# Fitting a helical minibinder to an Mth938-like domain

The target, an Mth938-like domain-containing protein from Methylophaga: MKLSEEAVFEFNQIHSYDEQSVTVRQKNTQILKSYDLGFVLTPNQIIENIDVTNIQNLSADTLSALKALAPEVIIFATEAGLSFPLINMAKYFNEQGIGTEFMTLSSACHTYNLLLAEERSVVLLISP

The starting minibinder: MRYDKQLASTIAKMVLRETRGDEKEAKRKAEEYAERLKEEYPGLLEAIEEKIDYFLRRGLSFSQ

Here is the predicted structure of the unmutated complex.
Amino acid sequence: MKLSEEAVFEFNQIHSYDEQSVTVRQKNTQILKSYDLGFVLTPNQIIENIDVTNIQNLSADTLSALKALAPEVIIFATEAGLSFPLINMAKYFNEQGIGTEFMTLSSACHTYNLLLAEERSVVLLISP
Amino acid sequence: MRYDKQLASTIAKMVLRETRGDEKEAKRKAEEYAERLKEEYPGLLEAIEEKIDYFLRRGLSFSQ
Repeated sequence: MKLSEEAVFEFNQIHSYDEQSVTVRQKNTQILKSYDLGFVLTPNQIIENIDVTNIQNLSADTLSALKALAPEVIIFATEAGLSFPLINMAKYFNEQGIGTEFMTLSSACHTYNLLLAEERSVVLLISP
Repeated sequence: MRYDKQLASTIAKMVLRETRGDEKEAKRKAEEYAERLKEEYPGLLEAIEEKIDYFLRRGLSFSQ
């Protein structure tokens, strides 16, 4: 095996989405699986047992879990409008060097794949 | 720095999205948020308005 060869891209990719689900092409296996909205996606993980229903009031445990992933950026796929809870959450992550972006599901999915192709460390939080 | 450039950009994008690119309404909403944060970030409003002007000048989509 040659250590100089990186011939295989082995990250979770977004294949498609609709109003109720996101279809992920899973790392390594390349199996397509649809996930109901309300989960967290990273290049290496799919986290389903996480409460992201109300991003204006994420629990301390959820915030700690997102911080522990230590991404360059968290993309929040949400229809929520700007509010002080969202601003405070953005502050929390930004102060730790973690970028934050808020956008619709369609924009978030496209941005995730673009950042993934650039080999950026990204977390996509999909709020239902 | 007294304010986070990323925070100013985040707020600017969101108020522009909510107001569908209406400059006056976006700046009005920005004033509301910046006022609540002015003790911690006294230059925040000015930073947000610069970002609003920047995004509007470039004609970026606000459907995000």

The site on the target spans a loop from Thr78 to Ser83, a helix carrying Phe84, Ile87, Lys91, Asn94 and Glu95, and a strand from Gly99 to Met103. The 64-residue binder meets it mainly with its first two helices, and every residue numbered above 64 here belongs to the target. All structures and outcomes are model predictions, untested by experiment.

Each design is built on, and compared with, the best one so far, called the parent sequence.

## The Lys91 edge and the face of helix 1

The binder's Glu40 forms a salt bridge with the target's Lys91 but also lies near the like-charged Glu95. With E40A, would you predict a stronger or weaker binder? Weaker. The model no longer places the binder with confidence. The salt bridge is probably worth more than the nearby repulsion costs.

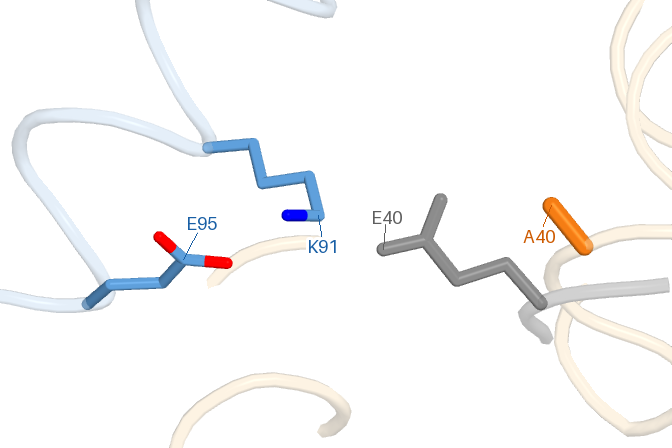
E40A beside Lys91 and Glu95, with the old side chain gray, the new one orange and target residues blue. The close-ups each come from a single predicted structure, whose polar contacts are dashed; the text counts only contacts that most of the models share.

Met14 rests against the target's Leu82 and Phe102, while Leu56, in helix 3, makes no lasting contact. True or false: M14R+L56R would favor binding? False; predicted binding is far worse, and no reliable pose emerges. A charge among those hydrophobic side chains is a plausible cause, though L56R could also disturb the binder's fold.

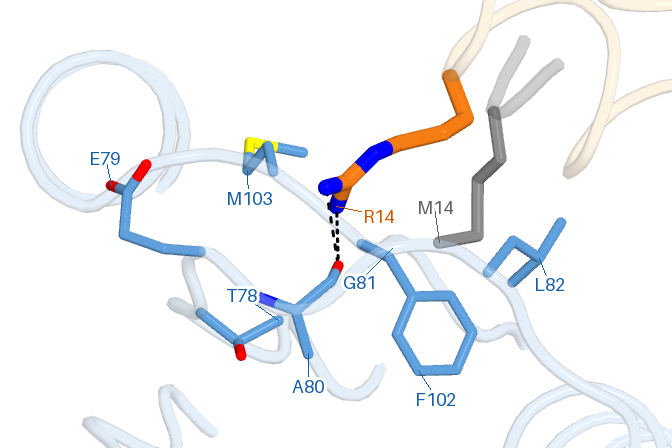
M14R with the target's Leu82, Phe102 and neighbors.

Val15 grazes the target's Leu82, and Arg17 brushes Ala80, Met103 and Thr104. Does V15W+R17H compromise predicted binding? Yes, severely, leaving the pose uncertain. Tryptophan may be too bulky, or histidine too short to stand in for arginine; the pair cannot tell us which.

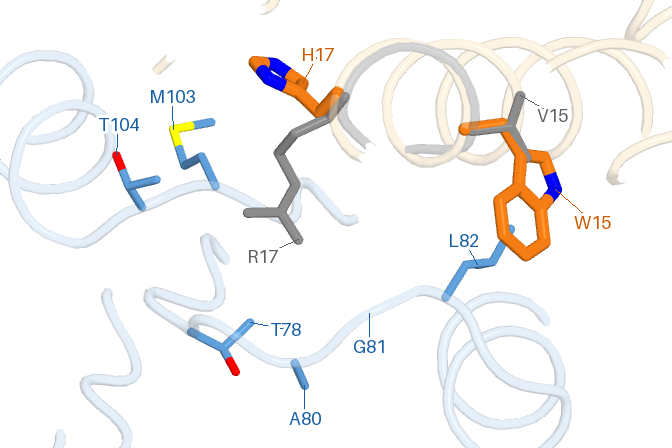
V15W+R17H laid onto the parent's pose, near Ala80, Leu82 and Met103.

Ile11 sits against the target's Ile87, and Tyr41 against Lys91. Would I11R+Y41I make a stronger or weaker binder? Much weaker in the prediction, with no dependable placement. Arginine likely suits the nonpolar Ile87 surface poorly, but losing the tyrosine ring may matter too.

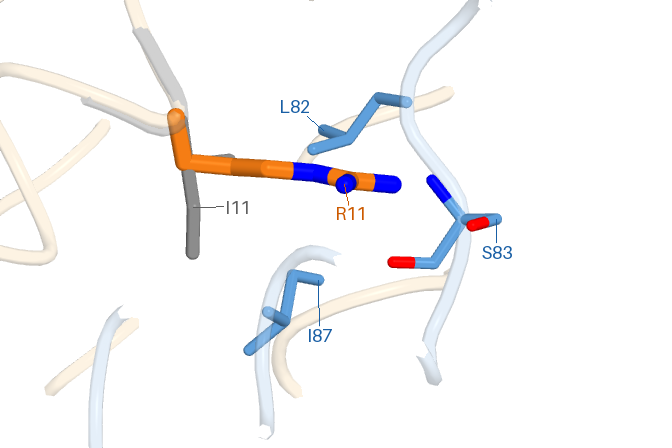
I11R laid onto the parent's pose, with Leu82, Ser83 and Ile87.

## The Leu82 loop and the rim

Tyr33 hydrogen-bonds to the backbone of the target's Leu82 and lies against Leu82, Ser83, Phe84 and Ile87. True or false: Y33E would favor binding? False; predicted binding is about the same. Glutamate keeps only the Ile87 contact. Meanwhile Leu7 reaches Ala90 and makes a backbone hydrogen bond to Asn94, and Thr10 bonds to Thr100, which may compensate. The parent sequence stays.

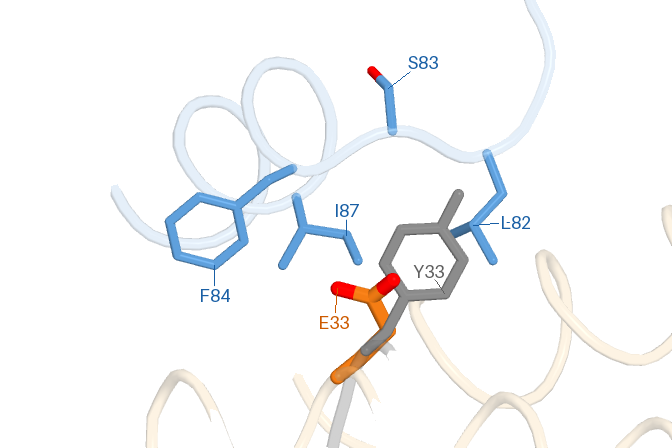
Y33E with Leu82, Ser83, Phe84 and Ile87.

Asp4, near the binder's N-terminus, has no steady partner on the target. Does D4N compromise predicted binding? No, it matches the parent sequence. Asn4 touches Asn94 and hydrogen-bonds to its backbone, and Leu7 also bonds to Asn94. Such bonds at the rim may gain little over bonds to water, and the change is not kept.

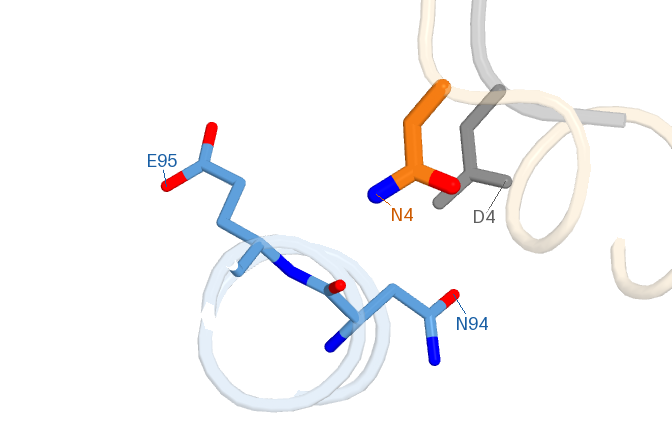
D4N beside Asn94 and Glu95.

Glu18 lies against the target's Gly81 and Leu82 and hydrogen-bonds to the Leu82 backbone. Would E18Q give a stronger or weaker binder? Neither; the prediction is comparable, so the parent sequence stands. Gln18 only skims Leu82, and Tyr33 leaves Ser83. New contacts from Leu7 to Asn94, Thr10 to Thr100 and Met14 to Leu86 may balance those losses.

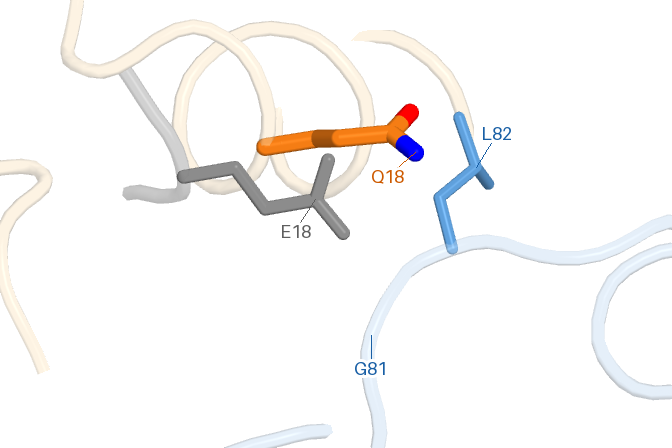
E18Q beside Gly81 and Leu82.

Back to Glu40 and its salt bridge with the target's Lys91. True or false: E40Y would favor binding? False; it is predicted to disfavor it, and the pose becomes unreliable. A large neutral ring seems no better a substitute than alanine, which points to the missing charge.

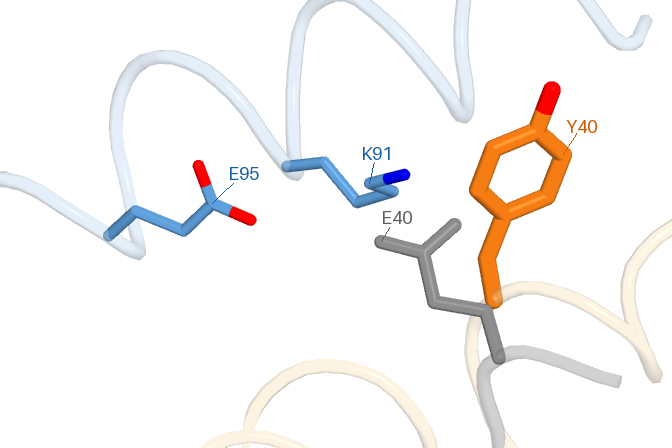
E40Y laid onto the parent's pose, with Lys91 and Glu95.

Arg17 lightly touches the target's Ala80, Met103 and Thr104, while Arg36 leans on Phe84. Does R17L+R36A compromise predicted binding? Yes, and the model cannot settle on a pose. Alanine probably covers Phe84 less well, and leucine lacks arginine's polar tip, so either change could be responsible.

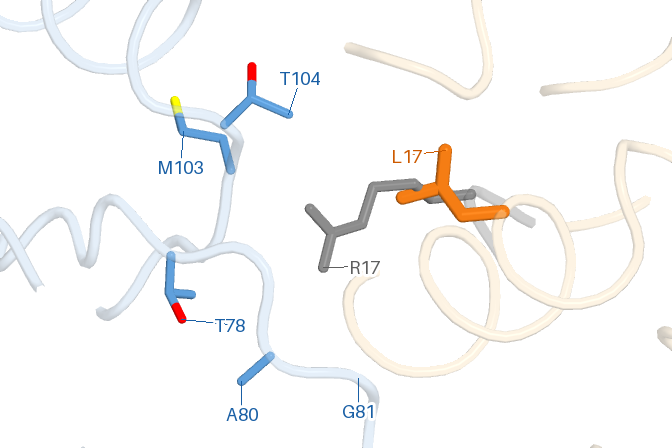
R17L with Thr78, Ala80, Met103 and Thr104 nearby.

## Along the target's helix

Tyr3 makes no stable contact, and Gln6 rests on the target's Asn94. With Y3A+Q6L, would you expect a stronger or weaker binder? Much stronger, by the prediction, and this becomes the parent sequence. Ala3 tucks against Glu95, and Leu6 covers Asn94 and Gly97. Leu7 gains a backbone hydrogen bond to Asn94, Thr10 bonds to Thr100 and Met14 reaches Leu86, though Tyr33 loses its bond to Leu82.

A small residue and a medium hydrophobic one may let helix 1 sit more snugly, but neither can take the credit alone. The gains at Leu7, Thr10 and Met14 also appeared with E18Q, so they are unlikely to explain the result by themselves.

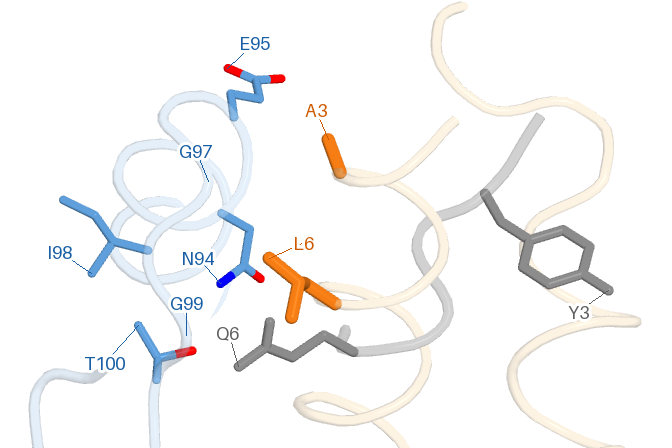
Y3A+Q6L with Asn94, Glu95, Gly97 and neighbors.

In this parent sequence, Leu37 touches the target's Phe84 and Lys91. True or false: L37Y would favor binding? True, the model predicts, and the change is carried forward. Tyr37 retains those contacts, adds Ile87 and hydrogen-bonds to Asn88. Tyrosine probably suits this mixed surface because its ring covers nonpolar atoms while its hydroxyl finds a polar partner.

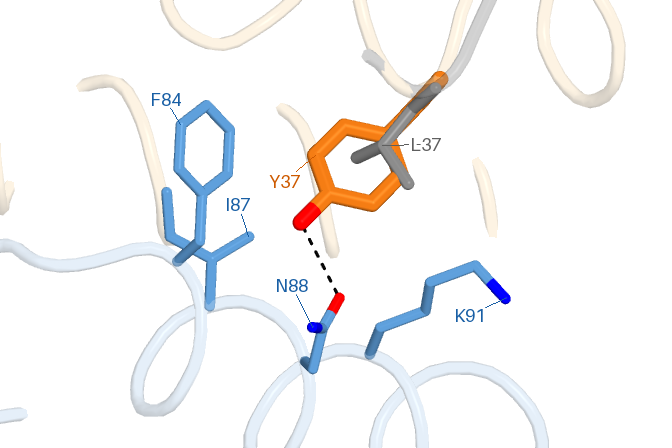
L37Y among Phe84, Ile87, Asn88 and Lys91.

Arg17 now hydrogen-bonds to the target's backbone at Thr78 and Ala80, and Glu40 still pairs with Lys91. Does R17T+E40R compromise predicted binding? Yes, heavily, with no trustworthy pose. Threonine is probably too short to reach the loop, and arginine puts a positive charge beside Lys91. Both may contribute.

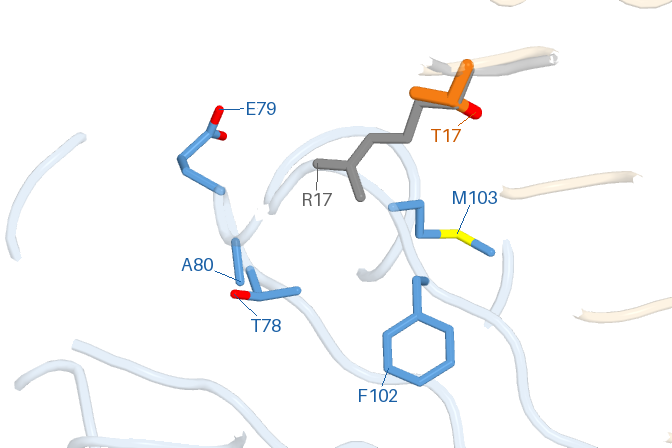
R17T laid onto the parent's pose, near Thr78, Glu79 and Ala80.

Ala3 sits against the target's Glu95, to which Tyr41 now hydrogen-bonds. Would A3L+Y41W make a stronger or weaker binder? Far weaker, as modelled. Leu3 touches Asn94 and Glu95, while Trp41 lies on Lys91 without the Glu95 bond. Thr10 trades Asn94 for the Thr100 backbone, Tyr33 regains its Leu82 bond, Met14 leaves Leu86 and Tyr37 leaves Lys91. Added bulk at either position may shift the binder.

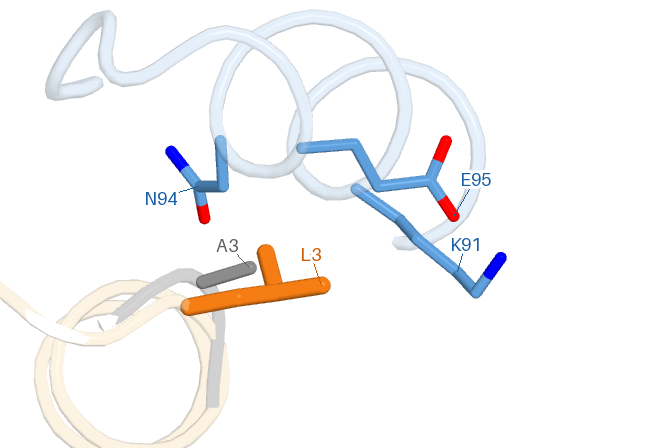
A3L with Lys91, Asn94 and Glu95.

## Helix 2 and the start of helix 1

Tyr33 still lies across the target's Leu82, Ser83, Phe84 and Ile87. True or false: Y33T would favor binding? False; predicted binding is essentially unaffected, and the tyrosine stays. Thr33 only grazes Leu82, Phe84 and Ile87, while Thr10 gains a bond to the Thr100 backbone. Together with Y33E, this suggests the ring matters less than its contacts imply.

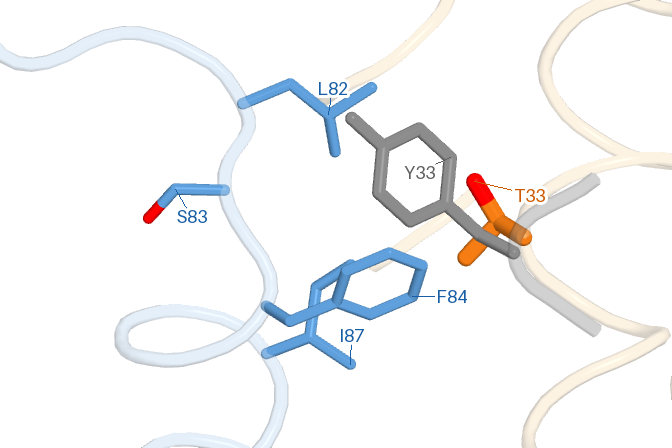
Y33T with Leu82, Ser83, Phe84 and Ile87.

Ala3 touches the target's Glu95, and Ser63, in the binder's tail, has no regular contact. Does A3H+S63D compromise predicted binding? Yes. Yet His3 meets Asn94 and Glu95 and hydrogen-bonds to their backbone, and Asp63 brushes Ser107. Leu7 also gains Ala90, Thr10 the Thr100 backbone and Arg17 Met103. These contacts do not explain the decline.

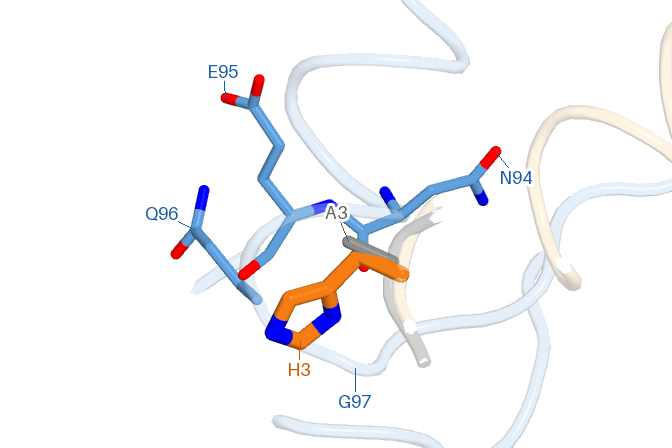
A3H beside Asn94, Glu95, Gln96 and Gly97.

Glu40 remains paired with the target's Lys91, close to Glu95. Would E40S give a stronger or weaker binder? Weaker, the model says. Ser40 holds no lasting contact. Thr10 swaps Asn94 for the Thr100 backbone and Met14 loses Leu86, while Leu7 gains Ala90 and Tyr33 bonds to Leu82. As with alanine and tyrosine, the lost salt bridge is the likely cost.

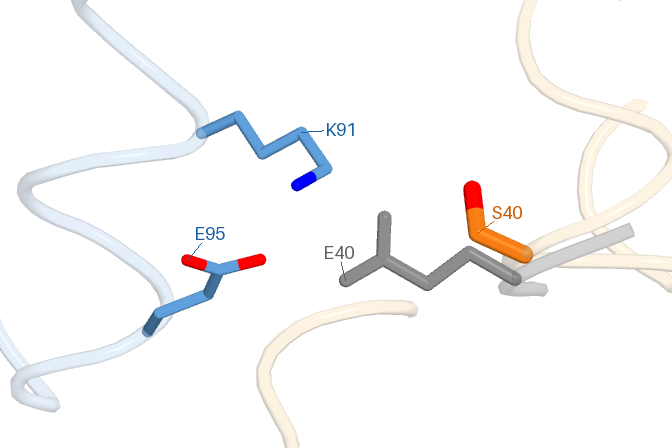
E40S beside Lys91 and Glu95.

Lys29, in helix 2, has no consistent contact with the target. True or false: K29L would favor binding? True in the prediction, and this design becomes the parent sequence. Leu29 settles against the target's Leu82, probably extending the hydrophobic cover that Met14 and Tyr33 already give it.

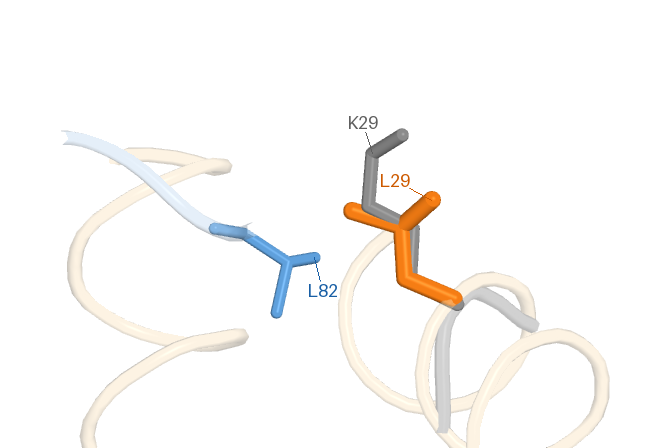
K29L next to Leu82.

Leu6 covers the target's Asn94 and Gly97. Does L6W compromise predicted binding? Yes, by a wide margin. Trp6 lies on Ala90, Lys91 and Asn94 instead. Ala3 loses Glu95, Leu7 loses Lys91 and Thr10 loses its Asn94 bond, although Thr10 meets Phe102 and Tyr33 bonds to Leu82. The large ring seems to push this end of helix 1 out of position.

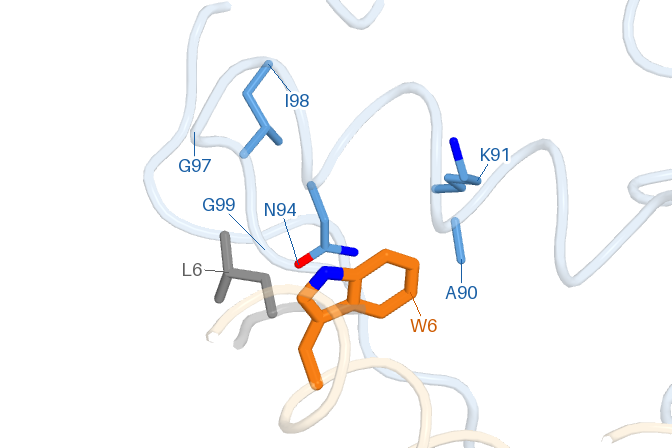
L6W with Ala90, Lys91, Asn94 and Gly97.

Lys38, in helix 2, makes no steady contact with the target. Would K38I give a stronger or weaker binder? Neither; predicted binding is comparable, and the change is not kept. Ile38 finds no partner either, though Tyr37 now rests against Asn88. Unlike at position 29, a hydrophobic side chain here appears to have nothing to cover.

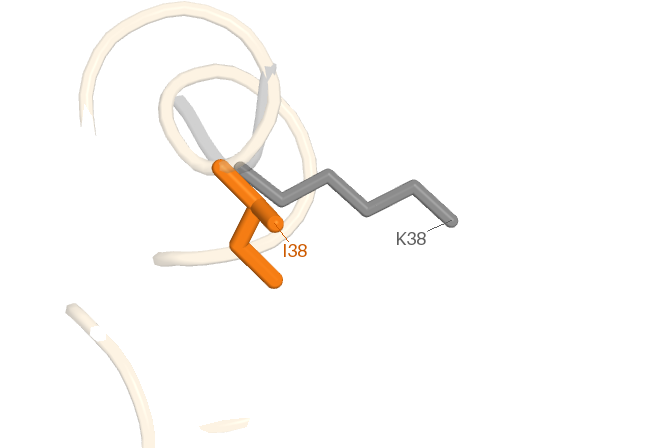
K38I, with no target residue close enough to draw.

## What the target wants

The best design carries Y3A+Q6L+K29L+L37Y. It is predicted to bind far better than the start, with a confidently modelled interface.

Its sequence: MRADKLLASTIAKMVLRETRGDEKEAKRLAEEYAERYKEEYPGLLEAIEEKIDYFLRRGLSFSQ

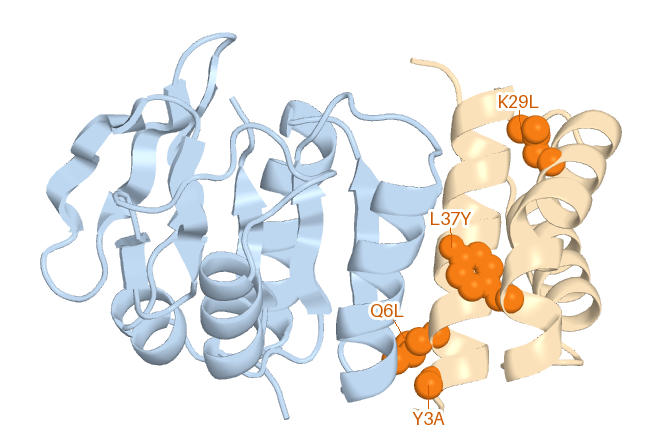
The final complex, with the target pale blue, the binder pale orange and side chains that differ from the start as orange spheres.

The predictions favor hydrophobic cover for the target's Leu82, Ile87 and Phe102, supplied by the binder's Ile11, Met14 and Leu29. They favor tyrosine at 37, reaching both Phe84 and Asn88, and glutamate at 40, facing Lys91. Near Asn94 and Glu95, they favor small Ala3 paired with medium-sized Leu6.

Arg17 at the target's loop, Arg36 on Phe84 and Tyr41 at Glu95 look worth keeping, although they, like Ile11 and Met14, were only replaced in paired changes. Position 33 is forgiving, and the changes at 4, 18 and 38 make little predicted difference.

The predictions argue against removing the negative charge at 40, placing tryptophan at 6 and, less certainly, putting arginine on the hydrophobic face or enlarging position 3. Extra contacts alone are no guarantee of better predicted binding.